Side-chain swaps in a nanobody against a Vibrio DUF1330 protein

The target was a DUF1330 domain-containing protein from Vibrio.

Target sequence: MYLFCRQSVQDYQVWQDFFRVSTVVYEEAGLILKNVWKGESNNVFIIFKVENVKVAKAFIKSPATEKHREKAGVLTNEMHFMEEI

Starting nanobody, numbered sequentially: QVQLAETGGGLVQPGGARTLSCAASESIERFFITGWYRQAPGKPRELVAEIFGSGYIHYGDSLKGRFTISRDNAANTVNLQMNNLAPEDTALYYCNAERFKPFKFIEYWGQGTQVTVSS

Predicted starting complex, target first:
């Protein structure tokens, strides 16, 4: 199970700084970073391996995680849980 | 309970320098982010500078490279060196610390220390 994220961000440097220090928190919530890409027009693309789908779904919806995205300058957030076929 | 105590405020001449210090009641290495904000009368609170637990530093846009943030793990303080102060820097300066854990986002604020740049 994997989680794909596409985010538009207000400031790449601020977002990047937040993201780099947050990987430990994501890991504790069952989200293991696999890849991150800088896209065009202030978009970022992220793939996590999901170790626990129920915990990960609760984590990404939580008010604490929403606040964290706001502090990182995330303007839009698109997420898809994915299976290998 | 985490407490943050700011020191170093006061009256300063234009072009002067001042160091603000924030002492934390817990080890500053336990915070995800520590930093300084300021609020001038009638304006929203704005970021001055912050240090991430990793050691990365982010400065607010309005500082023009005049301010330097540092932390002293031995003294358990987060310090703001302010140089070439101008009347526009007159504000109440707040120490801030933040924790992000799974399902938990916590902010701590000091009471603030006033910096006044005379004309």
């Amino acid at each position: 199970m994997y989680l794909f994220c596409r985010q538009s961000v207000q400031d790449y440097q601020v977002w990047q700084d937040f993201f780099r220090v947050s990987t430990v928190v994501y890991e504790e919530a069952g989200l293991i970073l696999k890849n991150v890409w800088k896209g065009e027009s202030n978009n970022v693309f992220i793939i996590f391996k999901v170790e626990n789908v129920k915990v990960a779904k609760a984590f990404i919806k939580s008010p604490a995680t929403e606040k964290h995205r706001e502090k990182a300058g995330v303007l839009t957030n698109e997420m898809h849980f994915m299976e290998e076929i | 309970q985490v407490q943050l105590a700011e020191t170093g405020g006061g009256l300063v001449q234009p072009g002067g320098a001042r160091t603000l210090s924030c002492a934390a009641s817990e080890s500053i290495e336990r915070f995800f982010i520590t930093g300084w904000y300021r609020q001038a009368p009638g304006k929203p609170r704005e970021l001055v500078a912050e240090i991430f637990g990793s050691g990365y530093i982010h400065y607010g846009d309005s500082l023009k490279g005049r301010f330097t943030i540092s932390r002293d793990n031995a003294a358990n303080t987060v310090n703001l060196q302010m140089n070439n102060l101008a009347p526009e820097d007159t504000a109440l300066y707040y120490c801030n610390a933040e924790r992000f854990k799974p399902f938990k986002f916590i902010e701590y604020w000091g009471q603030g220390t006033q910096v006044t740049v005379s004309s």

All structures and binding outcomes here were predicted by a computer model, and none was measured.

The first round swapped Phe52 to Leu in the binder's CDR2, where the ring had rested against target Asp17 and Phe18. Predicted affinity was much higher, and this design became the parent. Leucine kept those neighbours and added target Val21, while binder Tyr56 also reached Val21 and binder His58 hydrogen-bonded to Asp17. A smaller hydrophobic side chain probably let CDR2 settle closer to the helix.

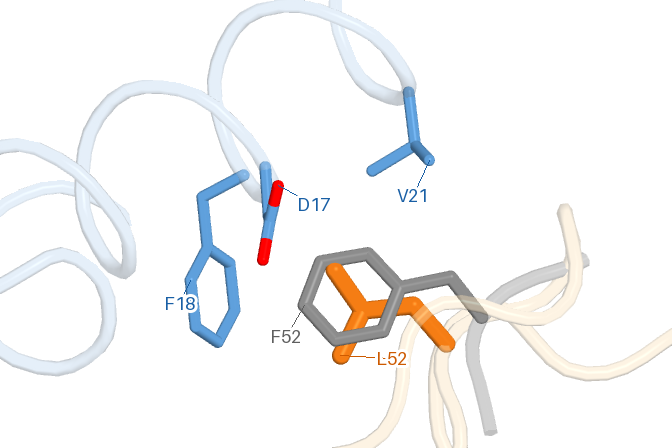
Phe52 to Leu beside target Asp17, Phe18 and Val21, with the old side chain gray, the new one orange and target residues blue. Here and below, any dashes link polar atoms that lie close in one sampled model; the description keeps to bonds found in a majority of the models.

Round two combined Phe100 to Leu with Lys101 to Met in CDR3. Phe100 had nestled among target Val25, Phe59, Ala64, Thr65 and His68, whereas Lys101 only grazed Val25 and Glu28. The pair was predicted to be very damaging and was dropped. The model could not place the binder reliably. Losing the well-surrounded ring was the likelier cause, though the swaps were not separated.

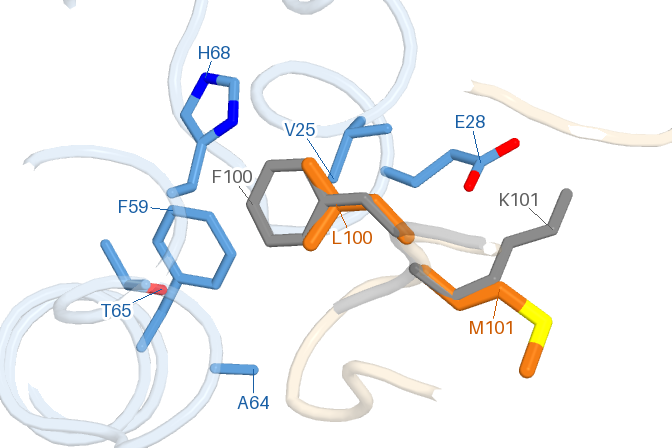
Phe100 to Leu and Lys101 to Met, with target Val25, Glu28, Phe59, Ala64, Thr65 and His68.

Next came Phe103 to Gly, removing a CDR3 ring that lay against target Val55, Ala58, Phe59 and Ser62. Predicted affinity decreased, so the parent stayed. Glycine made a backbone hydrogen bond to target Glu28, but this apparently could not repay the lost hydrophobic contact.

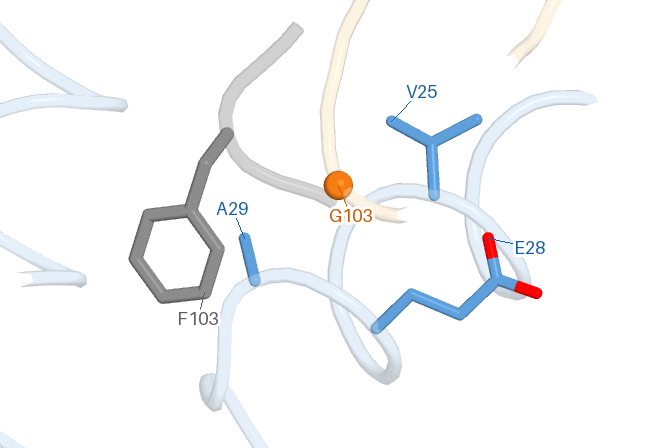
Phe103 to Gly, with the parent superposed, near target Val25, Glu28 and Ala29.

Round four changed Pro102 to Arg. This CDR3 proline had touched target Val25, Glu28, Ala29 and Phe59. The predicted effect was strongly negative, and the swap was discarded. Arginine found no stable partner, even with acidic Glu28 in the area, and the binder shifted. A long, charged side chain probably suited this mostly nonpolar spot poorly.

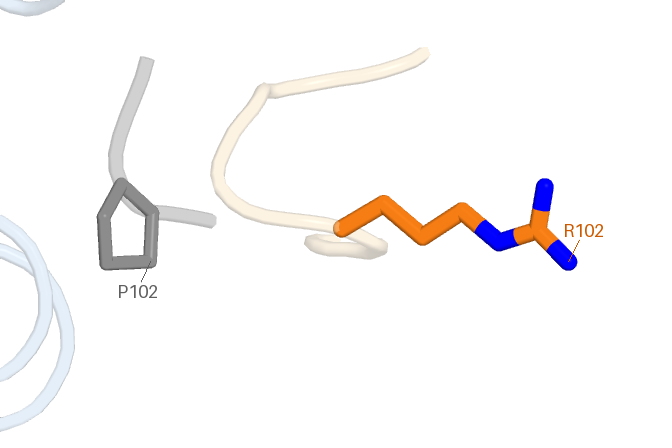
Pro102 to Arg, with the parent superposed and no target residue near enough to draw.

Round five paired Pro102 to Arg with Leu52 to Tyr, replacing both that proline and the leucine beside target Asp17, Phe18 and Val21. Predicted affinity was far lower, and neither swap was kept. No dependable complex emerged. Since arginine alone had been so costly, this said little about tyrosine.

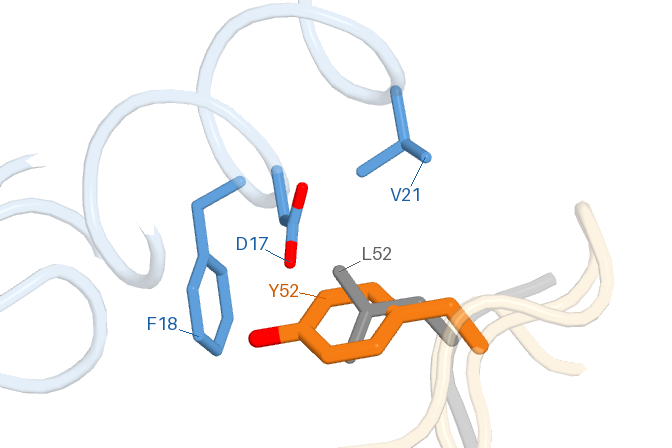
Leu52 to Tyr, overlaid on the parent's pose, with target Asp17, Phe18 and Val21.

In round six, Phe105 to Leu replaced a CDR3 ring lying along target Ala64, Lys67 and His68. This was expected to hurt badly, and phenylalanine stayed. The binder's placement became uncertain, suggesting that this surface needed a broad, flat partner.

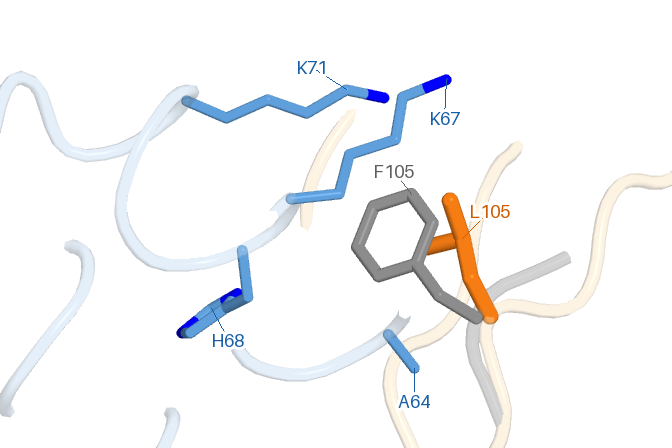
Phe105 to Leu, with target Ala64, Lys67, His68 and Lys71.

Round seven tried Lys104 to Arg, at a CDR3 position that only brushed target Ala64. The swap was predicted to be tolerated, without a gain, so the parent was unchanged. Arginine kept the same charge and the same glancing contact, which probably explained the similar result.

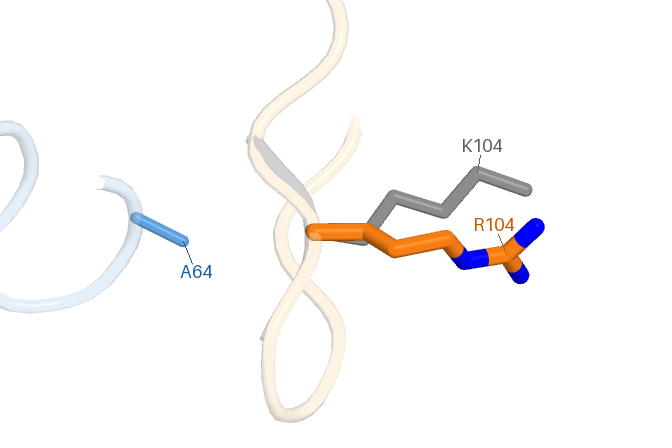
Lys104 to Arg near target Ala64.

Pro102 to Ile, in round eight, revisited the proline next to target Val25, Glu28, Ala29 and Phe59. Predicted affinity was about the same, and proline was retained. Isoleucine touched Ala29 and Phe59, while binder Phe103 lost target Val55. Set against arginine, this suggested that a compact nonpolar side chain mattered more than the proline ring itself.

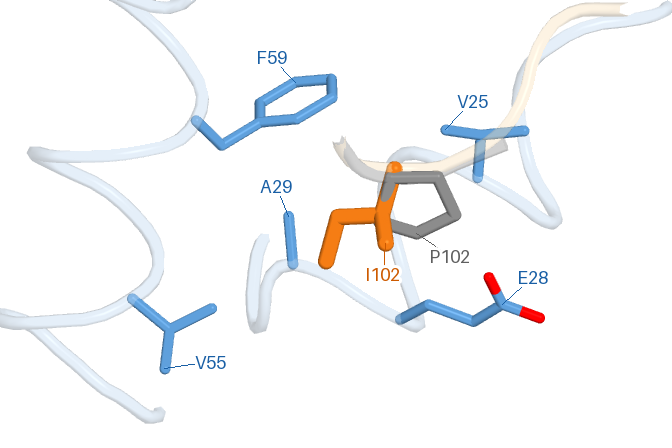
Pro102 to Ile, with target Val25, Glu28, Ala29, Val55 and Phe59.

Round nine joined Phe32 to Trp with Leu52 to Tyr. In CDR1, Phe32 had contacted target Phe18, Val21, Ser22 and His68, and Leu52 shared Phe18 and Val21 with it. Predicted affinity decreased sharply, and the pair was rejected. The model gave no trustworthy arrangement. Enlarging both side chains may have crowded the helix, but neither could be blamed individually.

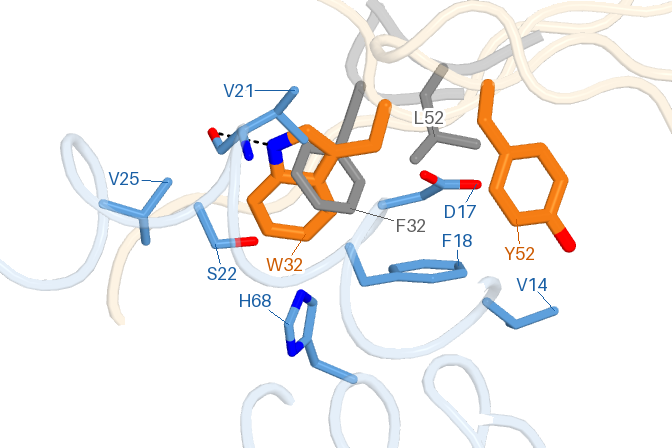
Phe32 to Trp and Leu52 to Tyr, with target Val14, Asp17, Phe18, Val21, Ser22, Val25 and His68.

Round ten swapped Tyr56 to Arg in CDR2, where the ring had covered target Asp17, Arg20 and Val21. The predicted effect was negative, so tyrosine remained. Arginine formed a salt bridge with Asp17 but gave up Arg20 and Val21. An exposed ion pair was probably worth less than the ring's coverage, especially near the target's own positive Arg20.

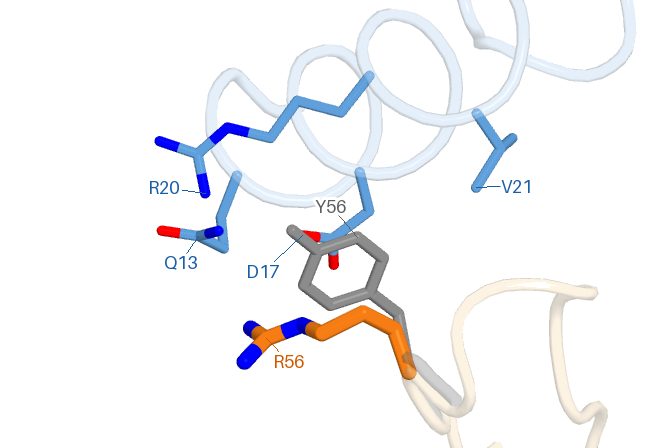
Tyr56 to Arg, with target Gln13, Asp17, Arg20 and Val21.

Leu52 to Ala followed, shortening the side chain that met target Asp17, Phe18 and Val21. It was predicted to be severely damaging and was not adopted. The binder no longer docked convincingly. With leucine ranking above both phenylalanine and alanine, the site seemed to favor an intermediate size.

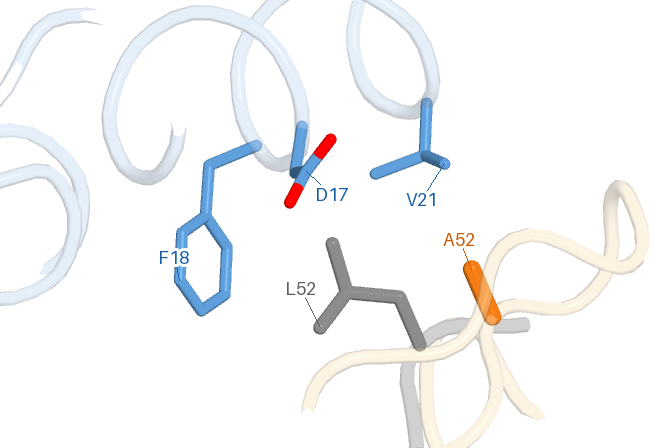
Leu52 to Ala, with target Asp17, Phe18 and Val21.

Round twelve tested Phe103 to Leu, at the ring adjoining target Val55, Ala58, Phe59 and Ser62. Predicted affinity was much lower, and the parent stood. Leucine touched target Ala29 and Val55 as the binder moved, and binder Phe32 lost target Phe18 and His68. The ring probably helped hold the whole binder in register. The contacts did not explain why leucine fared worse than glycine.

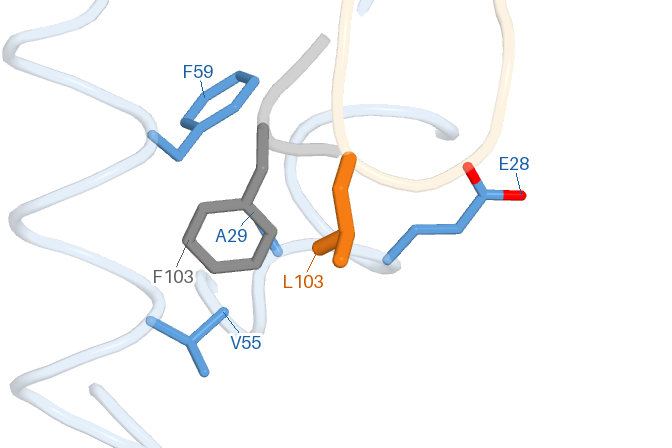
Phe103 to Leu, with the parent superposed, near target Glu28, Ala29, Val55 and Phe59.

In round thirteen, Phe100 to Gln put an amide in place of the ring among target Val25, Phe59, Ala64, Thr65 and His68. It was expected to hurt greatly and was set aside. No reliable binding mode was found. This lone swap showed the position's importance, probably because a flexible polar group could not fill a largely hydrophobic site.

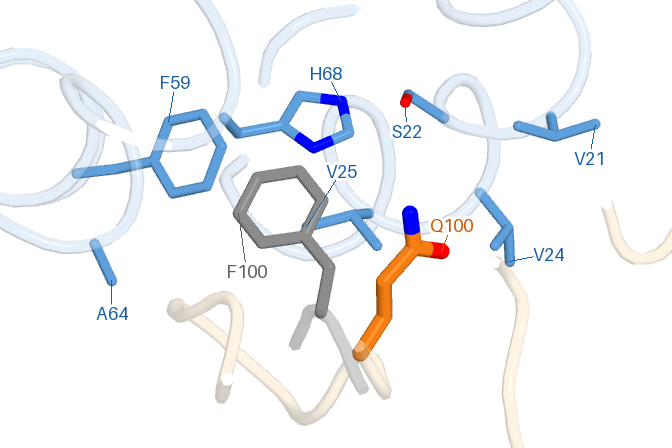
Phe100 to Gln, with target Val21, Ser22, Val24, Val25, Phe59, Ala64 and His68.

Round fourteen combined Phe32 to Tyr with Ser54 to Asn. Phe32 had touched target Phe18, Val21, Ser22 and His68, while Ser54 in CDR2 only skimmed Val21. Predicted affinity increased, and the pair entered the parent. Tyrosine lost Phe18 but hydrogen-bonded to His68, asparagine sat more firmly against Val21, and binder Tyr56 gained a hydrogen bond to target Arg20. Either swap, or both, could have supplied the gain.

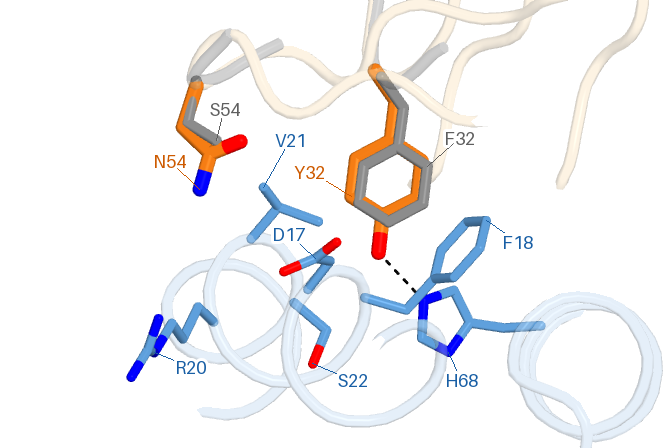
Phe32 to Tyr and Ser54 to Asn, with target Asp17, Phe18, Arg20, Val21, Ser22 and His68.

Round fifteen made Gly53 to Ala and Phe100 to Leu. Gly53 in CDR2 had scarcely met target Val21, and Phe100 now lay among target Val25, Tyr26, Ala64, Thr65 and His68. The predicted effect was heavily negative, and both were dropped. Alanine added no contact, and leucine retained only Val25 and His68. Underfilling that site was a plausible cause, although alanine might also have strained the CDR2 backbone.

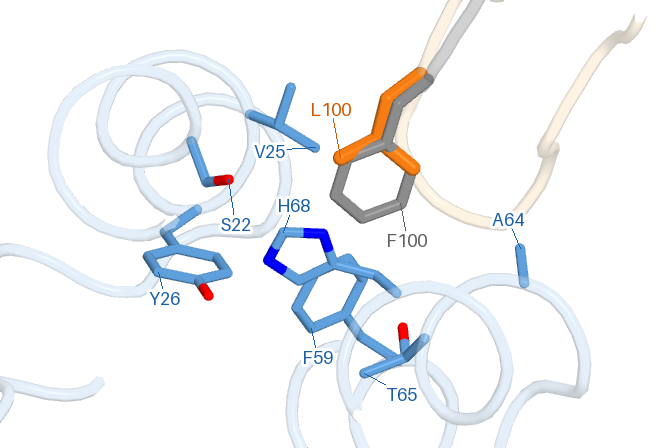
Phe100 to Leu, with target Ser22, Val25, Tyr26, Phe59, Ala64, Thr65 and His68.

Phe105 to Trp, in round sixteen, enlarged the ring beside target Ala64, Lys67, His68 and Lys71. The swap was predicted to be advantageous and was carried forward. Tryptophan had the same neighbours, so its wider face probably covered the histidine and the lysine chains more fully. That also fitted the result with the smaller leucine.

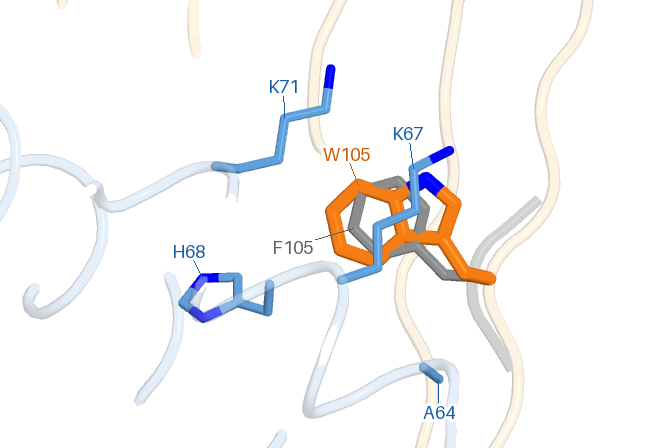
Phe105 to Trp, with target Ala64, Lys67, His68 and Lys71.

Round seventeen paired Glu98 to Gln with Phe100 to Tyr in CDR3. Glu98 had formed a salt bridge with target Lys71, and Phe100 had touched target Val25, Tyr26, Ala64, Thr65 and His68. Predicted affinity was far lower, so the parent was kept. Glutamine only grazed target Lys67 and Lys71, and tyrosine lost Tyr26 and Thr65. The missing charge, a poorly accommodated hydroxyl, or both may have been responsible.

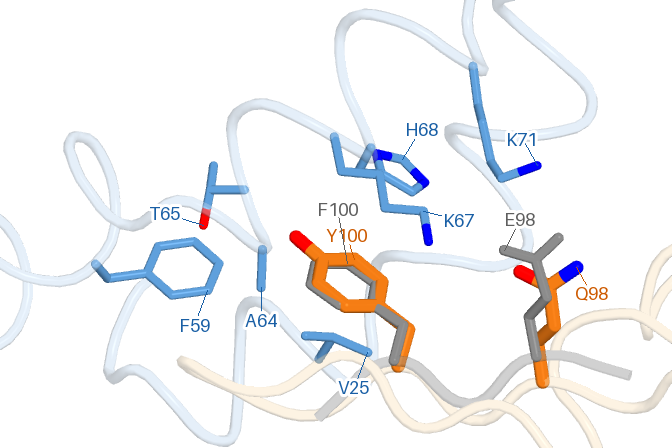
Glu98 to Gln and Phe100 to Tyr, with target Val25, Phe59, Ala64, Thr65, Lys67, His68 and Lys71.

The best design overall came from round sixteen and carried Phe32 to Tyr, Phe52 to Leu, Ser54 to Asn and Phe105 to Trp. Its interface was modelled with confidence, and its predicted affinity was much higher than that of the starting nanobody.

Final sequence: QVQLAETGGGLVQPGGARTLSCAASESIERFYITGWYRQAPGKPRELVAEILGNGYIHYGDSLKGRFTISRDNAANTVNLQMNNLAPEDTALYYCNAERFKPFKWIEYWGQGTQVTVSS

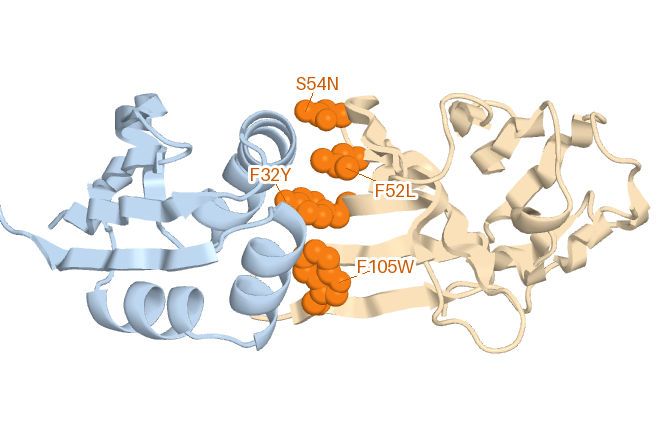
The final complex, with the target pale blue, the binder pale orange and side chains that differ from the start as orange spheres.

Against this target, the predictions favored an aromatic CDR3: Phe100 between target Val25 and His68, Phe103 against target Val55, Ala58 and Phe59, and Trp105 across target Ala64, Lys67, His68 and Lys71. Binder position 102 suited a compact nonpolar residue, either proline or isoleucine. Along target Asp17 to Val21, they favored a medium-sized leucine at binder position 52 and tyrosine over arginine at 56, with Tyr32 and Asn54 supported only as a pair. The best model also had salt bridges from binder Glu98 and Glu107 to target Lys71 and Lys67, respectively, though neither was tested alone. The changes to avoid, by these predictions, were shrinking the CDR3 rings, making position 100 polar, cutting Leu52 down to alanine, and trading nonpolar contact for arginine at 56 or 102.